# Editing a minibinder against a tetratricopeptide repeat protein

The target is a tetratricopeptide repeat protein from Bacteroidota.

Target sequence: MNTPPTRLQQLLAFYDADPNDAFTIYALATEYRAQEPEKAWGYYEKLLAEHPDYVGTYYHAGKLLEQFDKKNEAEKVYRTGLVVARKAGQQHAASELMQALNACLGLDYEDD

Starting binder sequence: QKLSFAELIEELERKAEIAKKQGSNSPEIKSGIRFAEKQLKKLKKSEDDDEEKLIYTAETLLEIFAKMIQ

The predicted pose of the binder on its target:
């Protein structure tokens, strides 16, 4: 070993050791989000499938789908996240998801 | 200056305790606390291994946990 591992390499090692840990999956998605959005999507997709109660996923997954020009899929993710957030009593997350959903649908827009 | 391994572990433990008091109602924070505690146990057991790797691992955990809190 000539150099210490990067943060990404460390996160990947954590993931290899426990690929079902929701926090590790979320941290990897966050690490990839800016520079490799398709890889970030893969980890958000895993969270949606395997940890649907992980409320933080829905906002970012929906925003990423809009970035991919997949508004219909983003709408579905936001609506699901809103139900999950409300069930969990997560008022702030629910408010953010509602705002994102309305923006995605064009319902919060008032042009002159 | 860089912190020693022992100092990094103390800082991580302190941040985990603060987050536990602040974030008990968030699944993301709860899962992050459990993850950090699990890795802390592993780091304490391997204390006499490659010190550079242990310090780097502890620094990485601090960065991840800091992002989770704020």
């Amino acid at each position: 070993m000539n150099t210490p591992p990067t943060r990404l390499q460390q996160l990947l090692a954590f993931y290899d050791a426990d690929p079902n840990d929701a926090f590790t999956i979320y941290a990897l998605a966050t690490e990839y989000r800016a520079q490799e959005p398709e890889k970030a999507w893969g980890y958000y997709e895993k969270l949606l499938a395997e940890h649907p109660d992980y409320v933080g996923t829905y906002y970012h997954a929906g925003k990423l789908l809009e970035q991919f020009d997949k508004k219909n899929e983003a709408e579905k993710v936001y609506r699901t996240g809103l139900v999950v957030a409300r069930k969990a009593g997560q008022q702030h997350a629910a408010s953010e998801l509602m705002q994102a959903l309305n923006a995605c649908l064009g319902l919060d827009y008032e042009d002159d | 200056q860089k912190l020693s391994f022992a100092e990094l572990i103390e800082e991580l433990e302190r941040k985990a305790e603060i987050a536990k008091k602040q974030g008990s109602n968030s699944p993301e924070i709860k899962s992050g606390i459990r993850f950090a505690e699990k890795q802390l146990k592993k780091l304490k057991k391997s204390e006499d291994d490659d010190e550079e790797k242990l310090i780097y691992t502890a620094e990485t955990l601090l960065e991840i946990f800091a992002k989770m809190i704020q």

All structures and binding outcomes described here were predicted by computation rather than measured.

## Design 1: I64L

The first edit was I64L, in the binder's third helix. The starting binder could not be placed reliably on the target, so I64 had no assignable contacts.

Predicted affinity increased, and this design became the template, the best sequence so far and the basis for further edits. L64 rested against target L11 and F23. Leucine branches farther from the backbone than isoleucine, which probably suited both the helix and this hydrophobic patch.

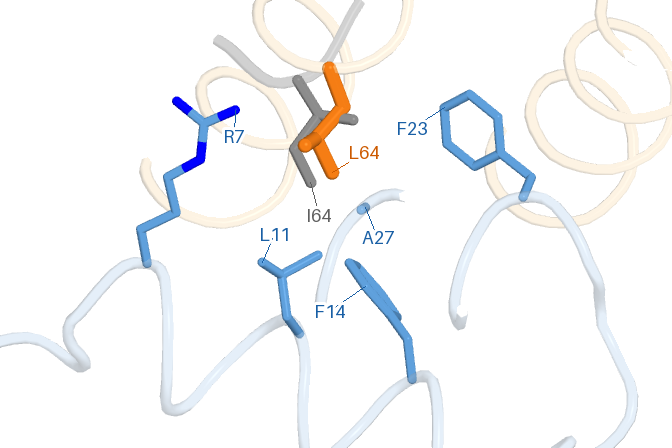
I64L near target L11 and F23, with the old side chain in gray, the new one in orange and target residues in blue. The close-ups each come from a single predicted structure, whose polar contacts are dashed; only those that persist from model to model count as bonds in the text.

## Design 2: F35Y

F35Y added a hydroxyl to a ring in the binder's second helix that lay against target F14 and F23.

The edit was predicted to destabilize the complex severely, and the template was kept. No dependable binding arrangement emerged. The hydroxyl may have been crowded, or buried without a suitable hydrogen-bonding partner.

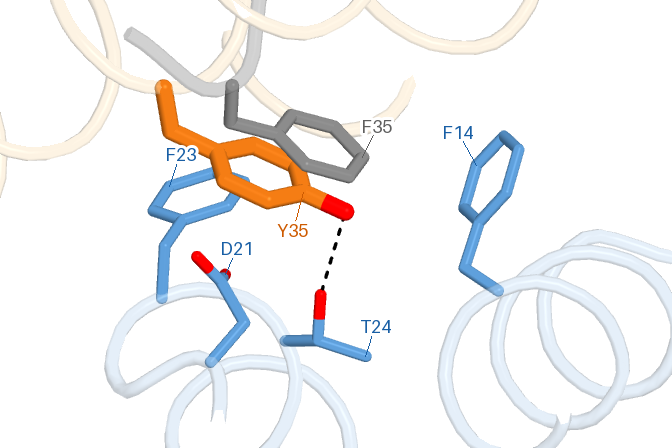
F35Y beside target F14, D21 and F23.

## Design 3: P27V and Y56F

This design combined P27V in the second helix with Y56F in the third. In the template, P27 touched target D53, and Y56 lay against target P4 and P5.

Predicted affinity was essentially unchanged, and neither edit was retained. V27 kept D53 and added target Y54, while F56 kept both prolines and added target T6 and Q10. Touching more residues brought no net gain, although opposing effects of the two edits could not be excluded.

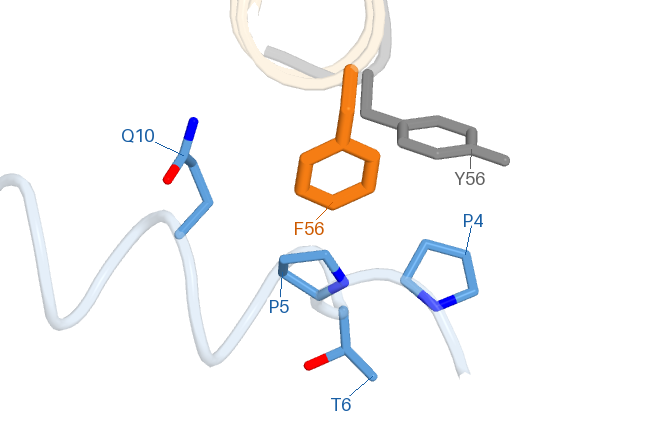
Y56F with target P4, P5, T6 and Q10.

## Design 4: F35K

F35K put a flexible, positively charged side chain in place of the binder ring that contacted target F14 and F23.

This was predicted to weaken binding greatly, so F35 stayed. The model no longer settled on a position for the binder. Lysine lacks a flat aromatic face, and its charge would probably be costly to bury against two phenylalanines.

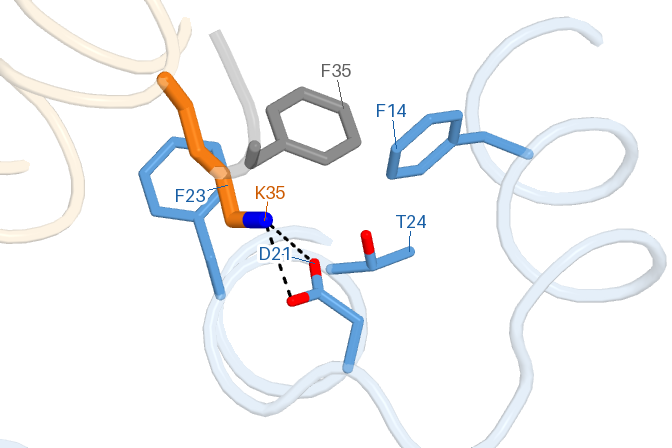
F35K near target F14 and F23.

## Design 5: Q39D and L64K

Q39D changed a second-helix residue that touched target F14. L64K changed the third-helix leucine that rested on target L11 and F23.

Together they were expected to hurt binding badly, and both were discarded. The binder's placement became uncertain. Each edit brought a charge to a hydrophobic surface, so either or both could have been responsible.

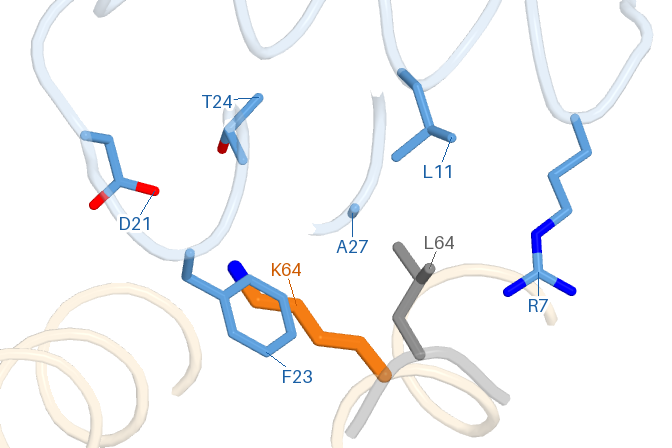
L64K near target L11 and F23, with the variant laid onto the earlier design's pose.

## Design 6: K67E

In the binder's third helix, K67 sat close to another positive charge, target R7. The edit K67E reversed the binder's charge there.

Predicted affinity increased sharply, making this the new template. E67 formed a salt bridge with R7. The gain was probably so large because one edit both removed a repulsion and supplied an attraction.

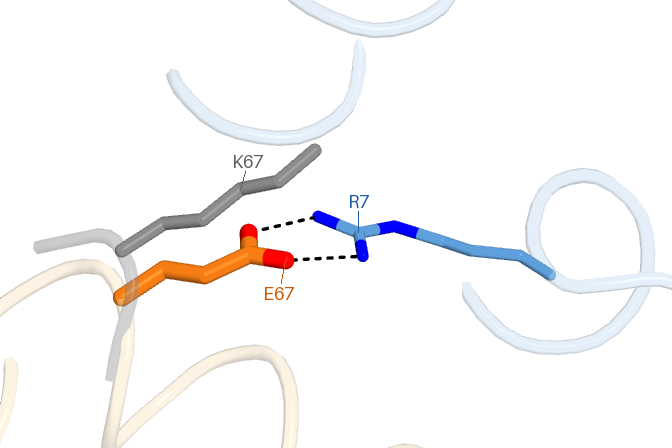
K67E next to target R7.

## Design 7: F35H

F35H exchanged the binder's phenyl ring, which met target F14 and F23, for a smaller and more polar ring.

The exchange was predicted to diminish binding and was not adopted. H35 still touched both phenylalanines and also contacted target D21, making a hydrogen bond to it. A flat ring seemed sufficient to preserve the arrangement, but the new bond apparently did not repay the loss of hydrophobic surface.

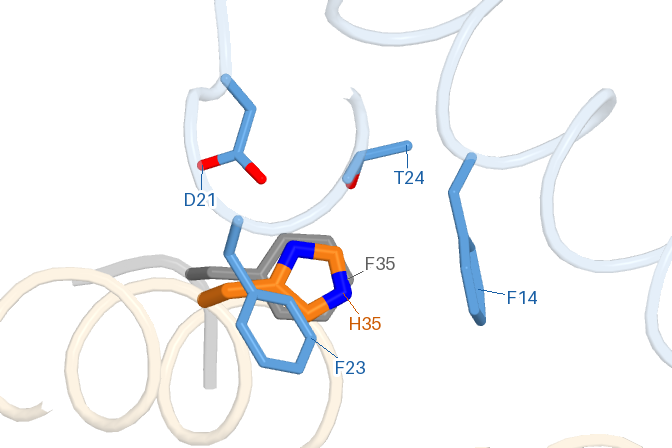
F35H among target F14, D21 and F23.

## Design 8: L61H

The edit L61H fell in the third helix, where the leucine leaned on target F14.

It was predicted to destabilize the complex greatly, and the template kept L61. No trustworthy model of the bound state resulted. Histidine is more polar and more rigid than leucine, and may have fitted poorly against F14 or among the binder's own helices.

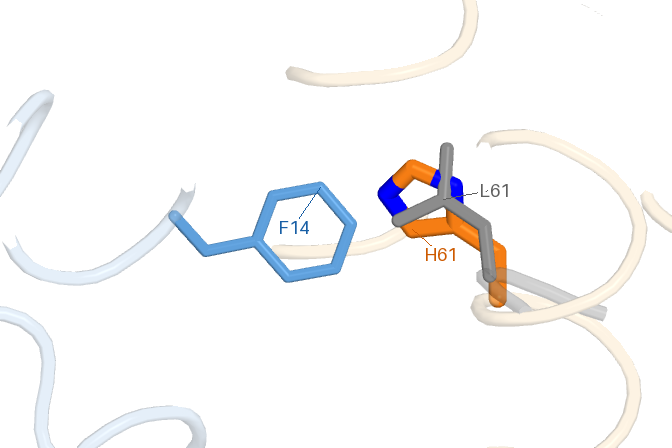
L61H beside target F14.

## Design 9: F35Y

F35Y was now made in the template carrying E67. Binder F35 still lay against target F14 and F23.

As in design 2, predicted affinity decreased steeply, and the edit was dropped. The binder again lacked a well-defined position. The salt bridge to target R7 evidently could not compensate for the added hydroxyl.

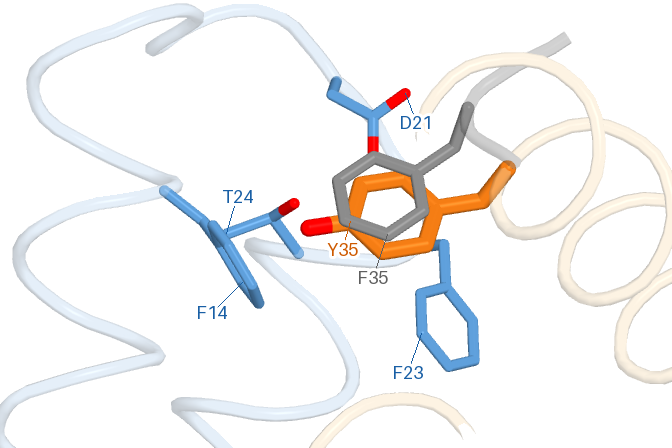
F35Y with target F14, D21, F23 and T24.

## Design 10: E28A

E28A removed a carboxylate from the second helix. E28 had touched target Y54 and V55, and had hydrogen-bonded to target Q90 and to the backbone of target V55 and G56.

The edit was expected to hurt binding, so the template stood. A28 retained only the contact with Y54. Backbone NH groups at the start of a helix, as at V55 and G56, are good partners for a carboxylate, and alanine's inability to serve them probably explained the loss.

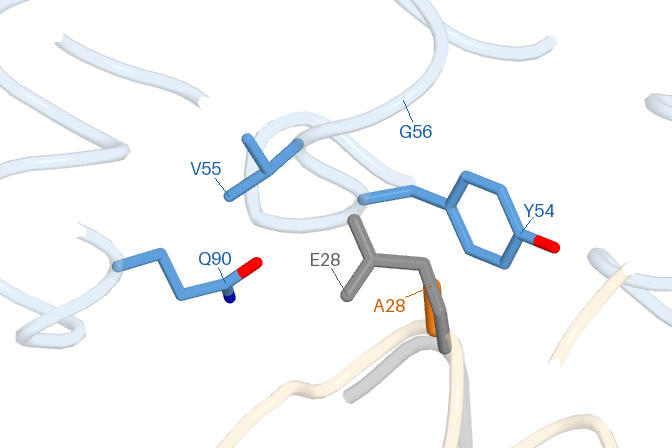
E28A near target Y54, V55, G56 and Q90.

## Design 11: E28D

E28D shortened the same binder side chain by one carbon. The glutamate had contacted target Y54 and V55, with hydrogen bonds to Q90 and the V55 and G56 backbone.

This edit was predicted to strengthen binding and entered the template. D28 lost the bond to Q90 but kept the other interactions. Nearby, binder P27 traded target D53 for V55 and A88, and binder S31 gained contact with target Y54. The shorter acid may have seated the helix more snugly. Together with E28A, this suggested that the backbone bonds mattered more than the bond to Q90.

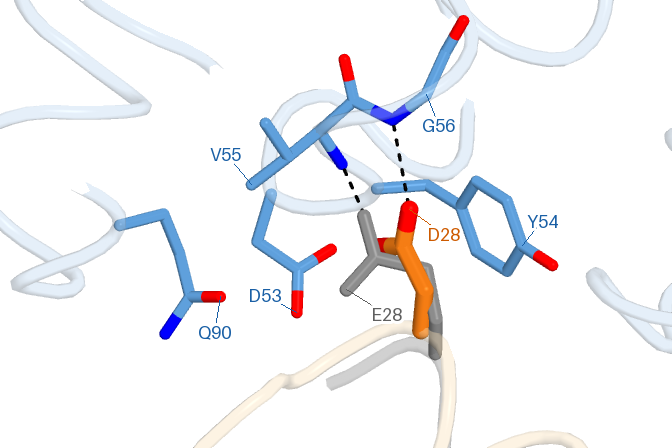
E28D with target Y54, V55, G56 and Q90.

## Design 12: F35V

In the updated template, binder F35 touched target D21 as well as F14 and F23. F35V replaced it with a small, branched hydrophobic residue.

A large decrease in predicted affinity followed, and F35 remained. The model could not locate the binder with any certainty. Valine was probably too short to fill the ring's space, so hydrophobicity alone seemed insufficient.

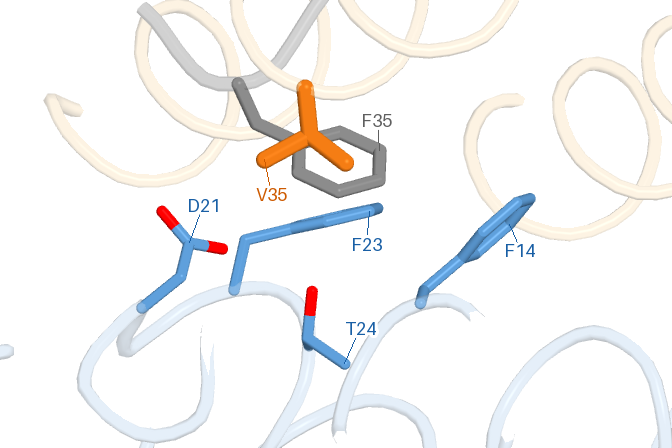
F35V near target F14, D21 and F23.

## Design 13: F35L and E63K

F35L altered the binder residue lying against target F14, D21 and F23. It came with E63K in the third helix, where the glutamate only grazed target R7.

The pair was predicted to weaken binding drastically, and neither edit was carried forward. The complex had no reliable geometry. Leucine removed the aromatic face, while lysine put a positive charge near R7. Both were plausible liabilities, but this design could not separate them.

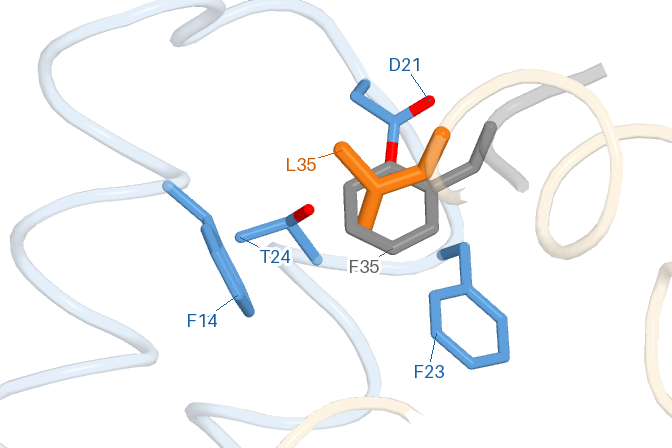
F35L beside target F14, D21 and F23.

## Design 14: L64I

L64I restored the starting residue in the third helix. In the current template, L64 contacted target L11, F14 and F23.

The reversal was predicted to diminish binding greatly, so leucine was kept. I64 still met L11 and F23 but no longer reached F14. That lost contact seemed too little to explain the whole effect. As in design 1, a branch next to the backbone probably fitted the site or the helix less well.

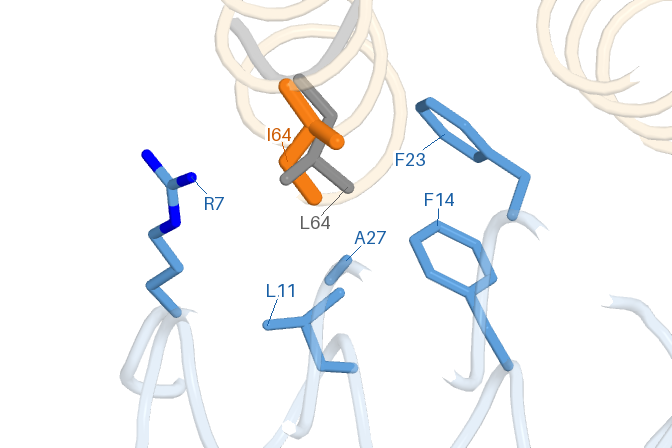
L64I with target L11, F14 and F23.

## Design 15: S31Y and M68A

This design paired S31Y in the second helix with M68A in the third. S31 had touched target Y54 and hydrogen-bonded to the backbone of target F23, while M68 had rested on F23.

The combination was predicted to boost binding and became the template. Y31 gave up the backbone bond but lay against target A22, D53 and Y54, with hydrogen bonds to target H51 and D53. A68 still touched F23. Tyrosine's broad ring and polar tip offered a plausible explanation, but neither edit was tried alone, so the gain belonged to the pair.

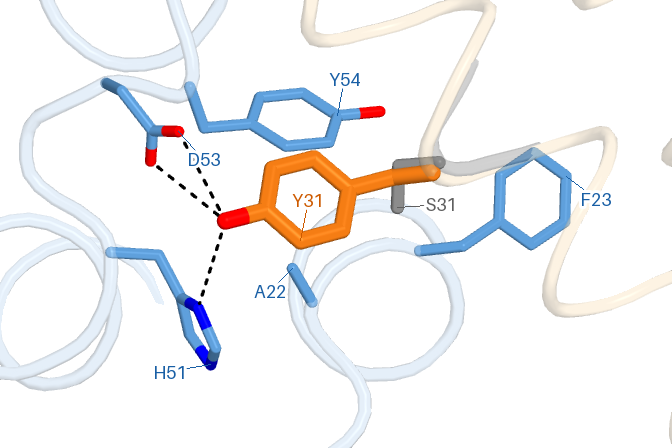
S31Y among target A22, H51, D53 and Y54.

## Design 16: E52D

E52D shortened an acid in the binder's third helix that only brushed target M1.

Predicted affinity stayed about level, and the template was unchanged. D52 had no persistent partner on the target. The marginal contact with M1 had probably contributed little.

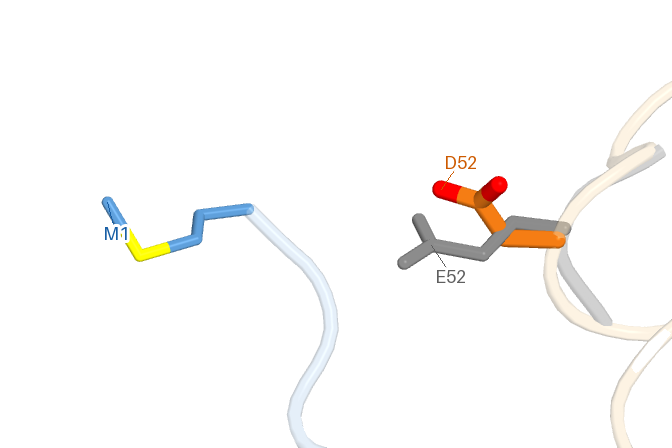
E52D near target M1.

## Design 17: D49E

D49E lengthened an acid in a binder loop, where the aspartate made no lasting contact with the target.

The edit was expected neither to help nor to hurt appreciably, and was not kept. E49 also stayed clear of the target, as suited a neutral result for a charge-preserving edit outside the interface.

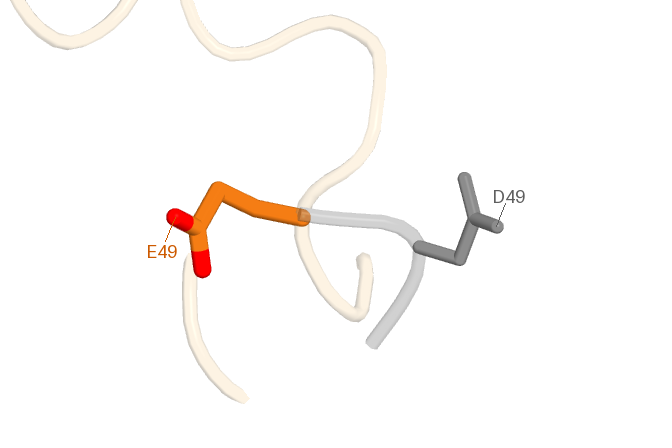
D49E, with no target residue close enough to be drawn.

## Design 18: F35I

F35I put a branched aliphatic side chain in place of the binder ring touching target F14, D21 and F23.

It was predicted to destabilize the complex severely and was set aside. No convincing bound arrangement remained. Like valine, isoleucine probably could not reproduce the ring's reach and flat surface.

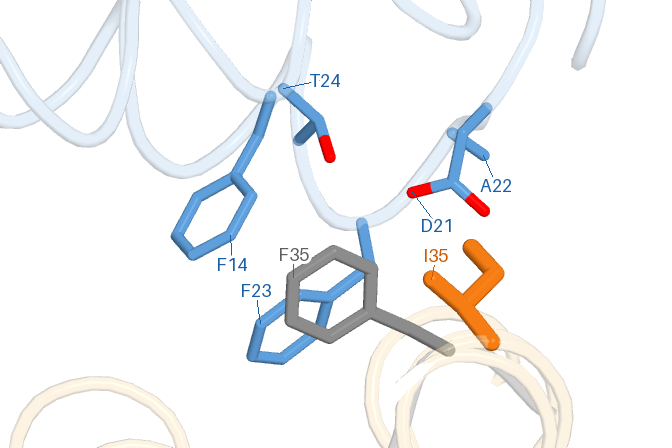
F35I near target F14, D21 and F23, with the variant laid onto the earlier design's pose.

## The best design

Design 15 was the best overall, carrying E28D, S31Y, I64L, K67E and M68A. Its predicted affinity was far higher than that of the starting binder, and its interface was modelled with confidence.

Final binder sequence: QKLSFAELIEELERKAEIAKKQGSNSPDIKYGIRFAEKQLKKLKKSEDDDEEKLIYTAETLLELFAEAIQ

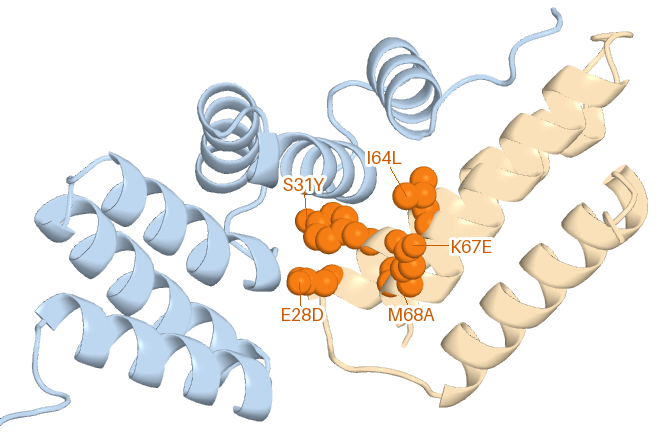
The whole final complex, with the target in pale blue, the binder in pale orange and side chains that differ from the start as orange spheres.

## What this target wants from a binder

The predictions favored closely fitted hydrophobic side chains over target L11, F14 and F23. Binder position 35 preferred phenylalanine to every alternative tried, position 64 preferred leucine to isoleucine, and position 61 preferred leucine to histidine. Binder Q39, T57 and A68 also lined this patch, while Y56 and T60 extended the interface toward target P4, P5 and Q10.

Around that core, the predictions favored complementary polar groups. Binder E67 and E63 paired with target R7, and binder K38, which was never varied, paired with target D18. Position 28 did best with a short acid bonding to the backbone of target V55 and G56. Tyrosine at 31, reaching target H51, D53 and Y54, was favored in combination with alanine at 68.

The predictions argued against a positive charge facing target R7, polar or charged replacements in the hydrophobic core, side chains branched next to the backbone at binder positions 35 and 64, and loss of the acid at 28. Conservative edits at the outlying binder positions 49 and 52 made little predicted difference.